Side-chain substitutions in a minibinder against a Streptomyces DEAD/DEAH box helicase

A surface made of extended strands poses a twofold chemical problem: its backbone amides and carbonyls need hydrogen-bond partners, while the side chains between them, some nonpolar and some charged, each need a compatible neighbour. The site considered here combines such strands with flanking helices and several arginines. It belongs to a DEAD/DEAH box helicase family protein from an unclassified Streptomyces, and the sequence may represent only one domain.

Target sequence: MATTTRLRPAATAPASASRLKTRLRGGQQIAVDTSASSFIEGYRRVSVYMATGTGKTLVALHIVQETAPEGASLVAVPSLRLLEQTAAKWHSEGRPGRYLGVCSSDQPADPYLAGILTMVDTADDLAQQAADAQGPLNVFCTYNSLDKVVEAHRDFHLPRWDVVVVAR

Starting minibinder, 88 residues: MIIILPRKHFSNSEEELLEYAKSIIKGNEDGENIPVVIIVDPDDPEVGTVPVVVFETRKEAEKYVEETIKKLEKEGLEYYIVEVEKAR

Co-folded model of the target and the binder:
Amino acid sequence: MATTTRLRPAATAPASASRLKTRLRGGQQIAVDTSASSFIEGYRRVSVYMATGTGKTLVALHIVQETAPEGASLVAVPSLRLLEQTAAKWHSEGRPGRYLGVCSSDQPADPYLAGILTMVDTADDLAQQAADAQGPLNVFCTYNSLDKVVEAHRDFHLPRWDVVVVAR
Amino acid sequence: MIIILPRKHFSNSEEELLEYAKSIIKGNEDGENIPVVIIVDPDDPEVGTVPVVVFETRKEAEKYVEETIKKLEKEGLEYYIVEVEKAR
């Protein structure tokens, strides 16, 4: 059974999200505002579907920056290529803090990420690098590496997340 | 599609949060009373509301979303569909 109601979009972006390089327009901003409002209303999960090439990475960034501007975020992605693309986009847009990638390779292929994204391949190293971080924490992992994040929480006291993103 | 999980609506266990994320990755999640918001790039940014359709089950919501995406892509429209789930 389905029912229909109407929602009022959020009036303005919070100041923390407005610090990002790209200002969202139209439906992107409404999707971000609807997502952020739903978390305030007690929803534990938001799924945003959008056309290919319409800024999936950017929408996720704005939601995270609005809802956890000083917080720790975990981003699970299906591949190393998407891991690097997402991390590079978030950094170039101005998301502050430490950038860690969880994968078996120990260096990023994207030259933009040299000196920006630190690759870790063990749960112990992940927890150590996260503990040394100053300010917000941004961790990107492949689906195949998510068990290392679980191990880091269980065995090495990895700090808790404020928000988790799954990109499918 | 992207899925966002705010920590505050899960229990005190990071294991619970990450197991839920794994279930999303595998496609093995369930849910009830699923609000769906359809956002098509509107002509008038002063429109104060967007429609919310609430489905009893995730399967019904997913079918609606799939059918809506097919229609919007056939028409060449840019869209954002937001689906939300309450804490349990």

All structures are computed, and each verdict on binding is a prediction from the modelled interface rather than a measurement.

In the starting model, the binder's first strand pairs with target residues V46 and V48 on one side and V164, V166 and R168 on the other. Its fourth strand runs along target R44 to Y49, its third follows the target's N-terminus, and its first helix lies against target Y143 to H153. Each variant is made from, and compared with, the best design so far, called the template. Substitutions always refer to the binder.

1. Following I3→L in the first strand and V65→A in the second helix, predicted binding is reduced. I3 rests against target R45, S47, V166 and R168; leucine retains R45, V166 and the backbone hydrogen bond to V166, but loses S47 and R168. Alanine at 65 gives up valine's contact with target Y49. Both substitutions thin the packing, and this pair alone cannot show which matters more. The starting design remains the template.

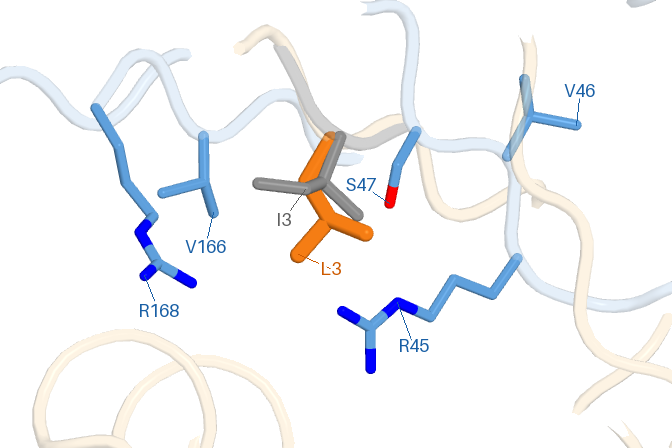
I3→L beside target R45, S47, V166 and R168, with the old side chain gray, the new one orange and target residues blue. These views use one predicted model apiece and draw its polar contacts as dashes; the description keeps to bonds found in a majority of the models.

2. According to the model, binding after I69→L moves sharply downward. I69, in the second helix, lies against the ring of target Y49, whereas the leucine variant cannot be placed reliably on the target. Since the two residues are isomers, the position may depend on the shape of a β-branched side chain, though no new contacts are available to confirm this. I69 is retained.

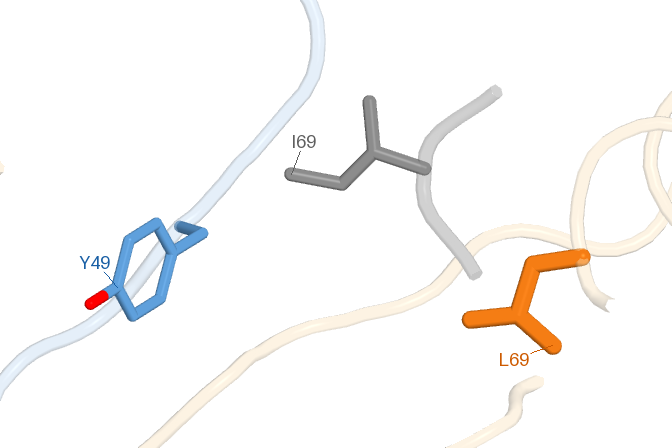
I69→L near target Y49, with the variant superimposed on the earlier design's pose.

3. Set against the template, the I4→V variant is predicted to bind more weakly. Valine preserves this first-strand residue's backbone hydrogen bond to target V46 and its contacts with F39 and I63, and adds V165. Elsewhere, binder P35 and V37 lose touch with target Y43 and T34. The local contacts do not explain the decline, although a side chain one carbon smaller plausibly fills this nonpolar space less well. The template keeps I4.

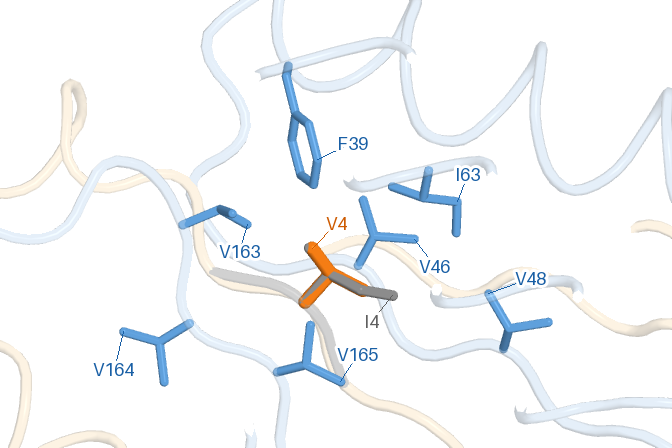
I4→V among target F39, V46, I63 and V165.

4. If I81→T and E85→K are introduced into the fourth strand, binding is expected to weaken greatly. Threonine keeps isoleucine's backbone pairing and packing with target Y49, and adds a hydrogen bond to that residue's backbone. Lysine loses both the salt bridge and the backbone hydrogen bond that E85 makes with target R44, while remaining paired with R45. A positive charge beside these arginines is a plausible liability, but the loss of nonpolar bulk at 81 could also contribute. Neither is kept.

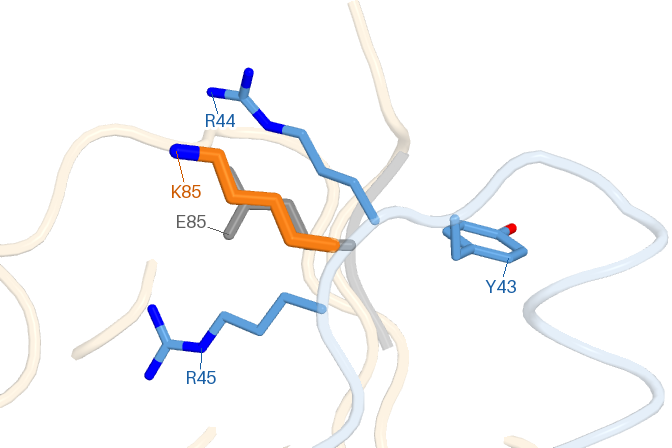
E85→K beside target Y43, R44 and R45.

5. With L5→A, modelled binding is greatly reduced. L5 sits in the first strand, hydrogen-bonded through its backbone to target V164, with its side chain against V164 and R45. The alanine variant has no dependable bound arrangement. Alanine could offer the same backbone groups, which suggests that strand pairing here needs the support of a larger hydrophobic side chain. L5 stays.

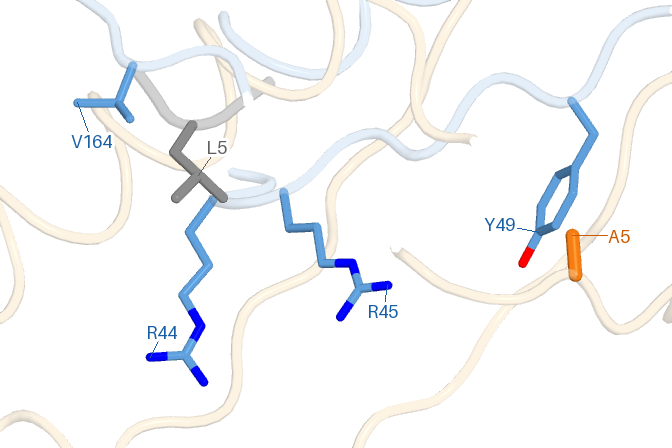
L5→A near target R45 and V164, with the variant overlaid on the earlier design's pose.

6. After E15→D and A21→E in the first helix, predicted binding falls steeply. In the template, E15 only grazes target R154, and A21 lies just within reach of V164 and V166. The model finds no convincing placement for the variant. Forcing a carboxylate against these valines would probably be costly, but the shortened acid at 15 cannot be excluded as a cause. Both are discarded.

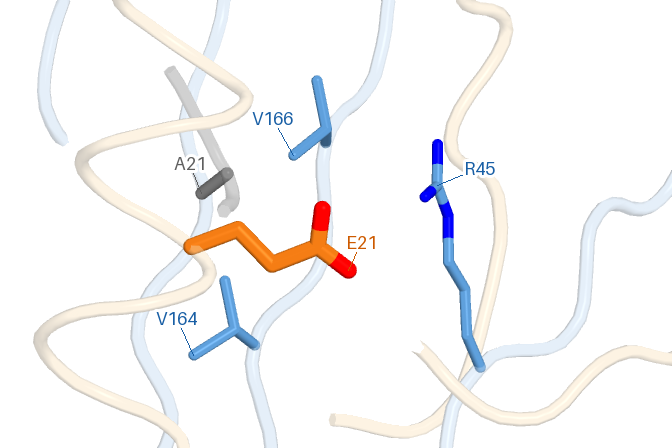
A21→E near target R45, V164 and V166.

7. V65→A on its own gives a variant predicted to bind more weakly than the template. Contact between position 65 and target Y49 again disappears, as do binder I3's contact with target R168 and binder E29's salt bridge to target R45. New contacts from binder I38 and V40 to target I30 and G27 evidently do not compensate. Nonpolar bulk at 65 therefore seems useful, and the decline in variant 1 need not be attributed to I3→L. The template is unchanged.

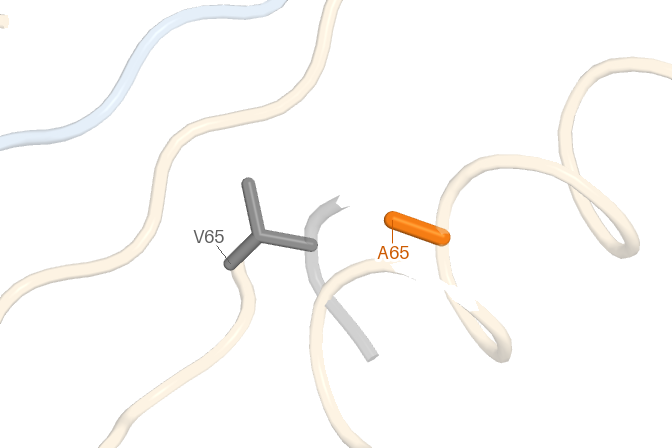
V65→A, with the old binder superimposed on the new pose and no target residue close enough to be drawn.

8. If the loop substitutions E29→D and E78→Y are made, binding is expected to stay about the same. Aspartate, though shorter, maintains the salt bridge to target R45. Tyrosine at 78 gives up glutamate's contact with target T54 and merely brushes A51, so its ring finds little to cover. The pair is tolerated but is not carried forward.

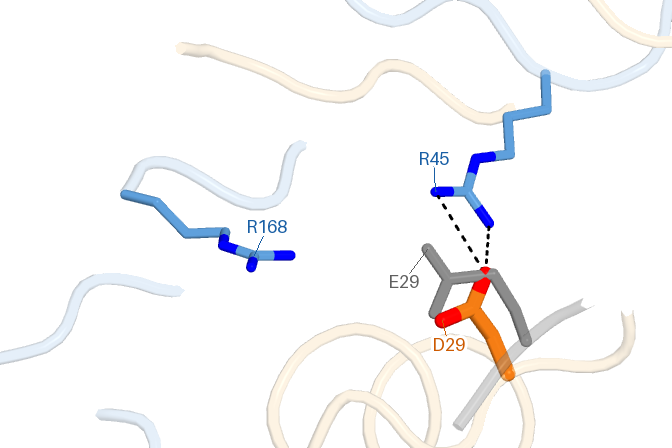
E29→D beside target R45 and R168.

9. Following E15→Q, predicted binding is much reduced, and the variant has no well-defined position on the target. Glutamine retains the length of this first-helix residue but removes its charge. The marginal contact between E15 and target R154 does not explain so large an effect. Nor would charge alone account for both variants at 15, since variant 6 keeps an acid there, albeit alongside A21→E. E15 is retained, with its role unresolved.

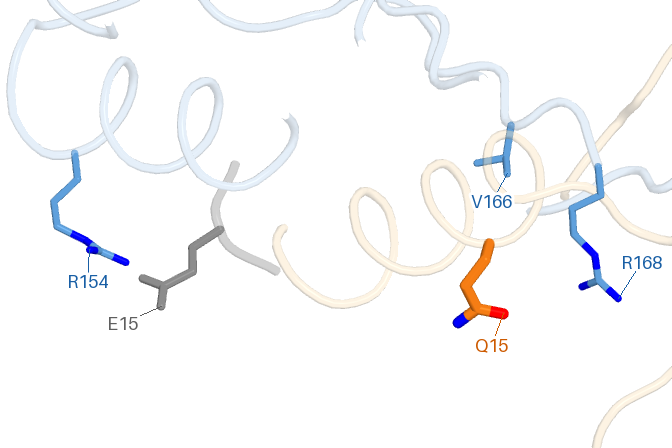
E15→Q with target R154, V166 and R168, the variant being laid over the earlier design's pose.

10. In the model, binding after K86→R moves upward. Both residues, at the end of the fourth strand, lie against target Y43, but arginine also donates a hydrogen bond to the backbone of target E41. Its longer reach and planar guanidinium group probably suit that carbonyl. Binder E14 also gains a salt bridge to target R160, and several nonpolar contacts rearrange, so the benefit may not be wholly local. This variant becomes the template.

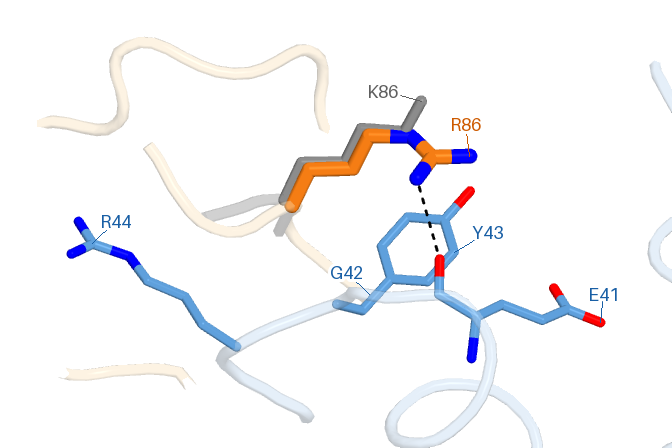
K86→R beside target E41, G42, Y43 and R44.

11. Compared with that template, the variant carrying P51→T and V84→M is predicted to bind more tightly. In the third strand, proline's contact with target T4 gives way to a hydrogen bond from threonine to target R6. In the fourth, methionine keeps valine's partners, target S38 and Y43. Binder P35, V37 and I39 regain contact with target Y43, T34 and I30, while other contacts with L7 and I30 on the target lapse. Threonine's polarity and methionine's flexibility could each help, and their effects are not separated. Both are carried forward.

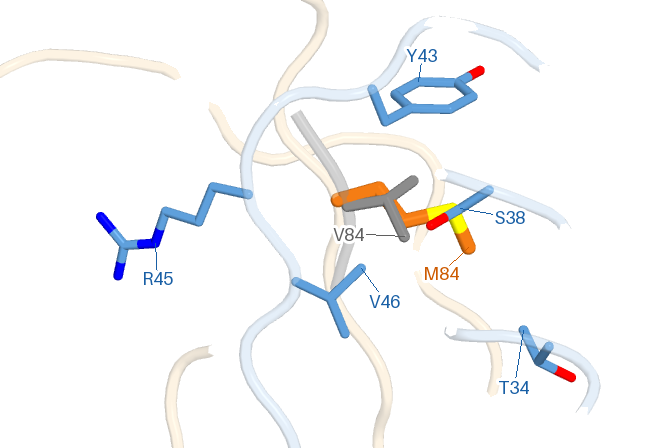
V84→M among target T34, S38, Y43 and V46.

12. If I4→Q and D43→E are introduced, binding is predicted to weaken severely. I4 is surrounded by target F39, I63 and V165, whereas the loop residue D43 scarcely reaches target R25. No reliable complex emerges for the variant. Burying a polar amide among nonpolar side chains is the likelier cause, consistent with the preference for ample hydrophobic bulk suggested by variant 3, although D43→E is not tested alone. Neither is adopted.

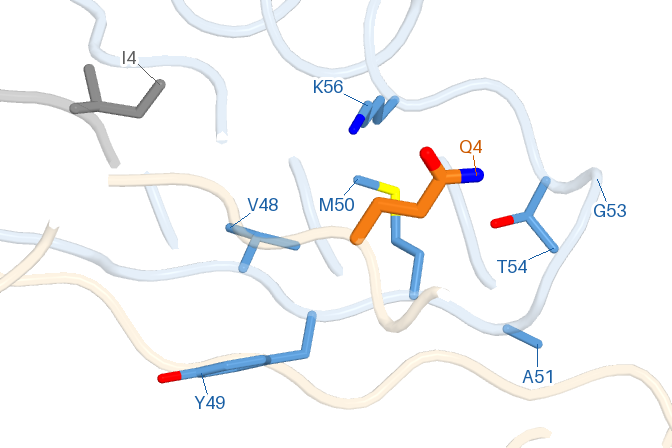
I4→Q with target V48, Y49, M50 and K56, the variant being superimposed on the earlier design's pose.

13. Following E29→D and V54→R, modelled binding is essentially unaltered. This time the loop aspartate loses the salt bridge to target R45, while binder E85 forms one with that arginine. In the third strand, arginine at 54 keeps valine's backbone hydrogen bond to target T3 and adds no side-chain contact. The exchange of acidic partners and the preserved backbone pairing may explain the even result. The template stands.

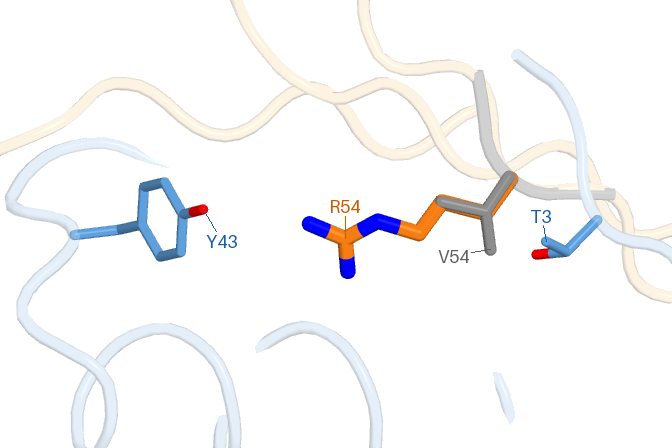
V54→R with target T3 and Y43.

14. With V54→P and V65→I, predicted binding shifts upward. V65 has no persistent target contact in the current template, and the larger isoleucine restores packing against target Y49, in keeping with the cost of alanine here. Proline, which lacks an amide hydrogen, loses the backbone bond to target T3 and lies against target M1. The third strand slips by two residues: binder G48 replaces V50 opposite target L7, and V50 replaces V52 opposite target T5. The added bulk, the new register or both may be responsible. Both substitutions enter the template.

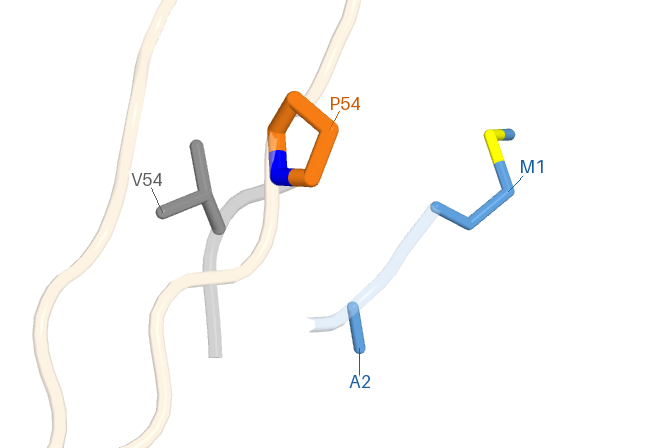
V54→P beside target M1 and A2, with the old binder overlaid on the new pose.

15. The D41→W and E85→D variant and the template are predicted to bind about equally. The loop residue D41 hardly meets target L7, whereas tryptophan spreads across target P9, G26, G27 and I30. Aspartate at 85 preserves backbone pairing with target R44 and R45 but loses the salt bridge to R44. A gain and a loss may cancel, or both may be minor. Comparison with variant 4 suggests that shortening this acid is better tolerated than reversing its charge, though both come with a second substitution. Neither is kept.

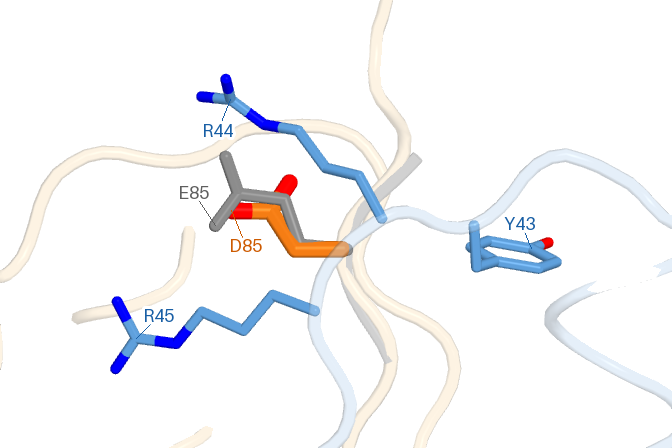
E85→D beside target Y43, R44 and R45.

The best design overall is variant 14, which carries P51→T, V54→P, V65→I, V84→M and K86→R. Its modelled interface is confident, and its predicted binding is far better than that of the starting design.

Final sequence: MIIILPRKHFSNSEEELLEYAKSIIKGNEDGENIPVVIIVDPDDPEVGTVTVVPFETRKEAEKYIEETIKKLEKEGLEYYIVEMERAR

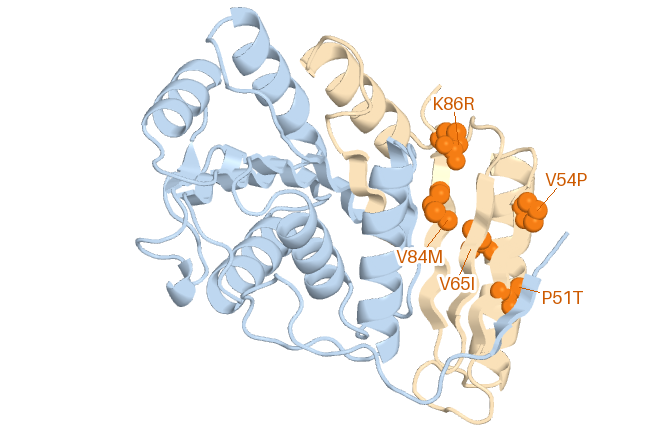
The whole final complex, with the target pale blue, the binder pale orange and the side chains that differ from the start shown as orange spheres.

For this target, the predictions favor backbone pairing through the binder's first and fourth strands, supported by closely fitted hydrophobic side chains. These include isoleucine at binder position 4 against target F39 and I63, leucine at 5 against target V164 and R45, and isoleucines at 65 and 69 against target Y49. At the polar margin, they favor arginine at 86 reaching the backbone of target E41, an acid at 85 beside target R44 and R45, and, for unclear reasons, glutamate at 15. Threonine at 51, methionine at 84, proline at 54 and isoleucine at 65 are supported only as members of pairs, while positions 29, 41 and 78 appear more permissive.

The changes to avoid are smaller side chains at 4, 5 and 65, leucine at 69 and glutamine at 15. On the weaker evidence of paired substitutions, the predictions also disfavor polar groups at 4 and 81, a carboxylate at 21 and a positive charge at 85.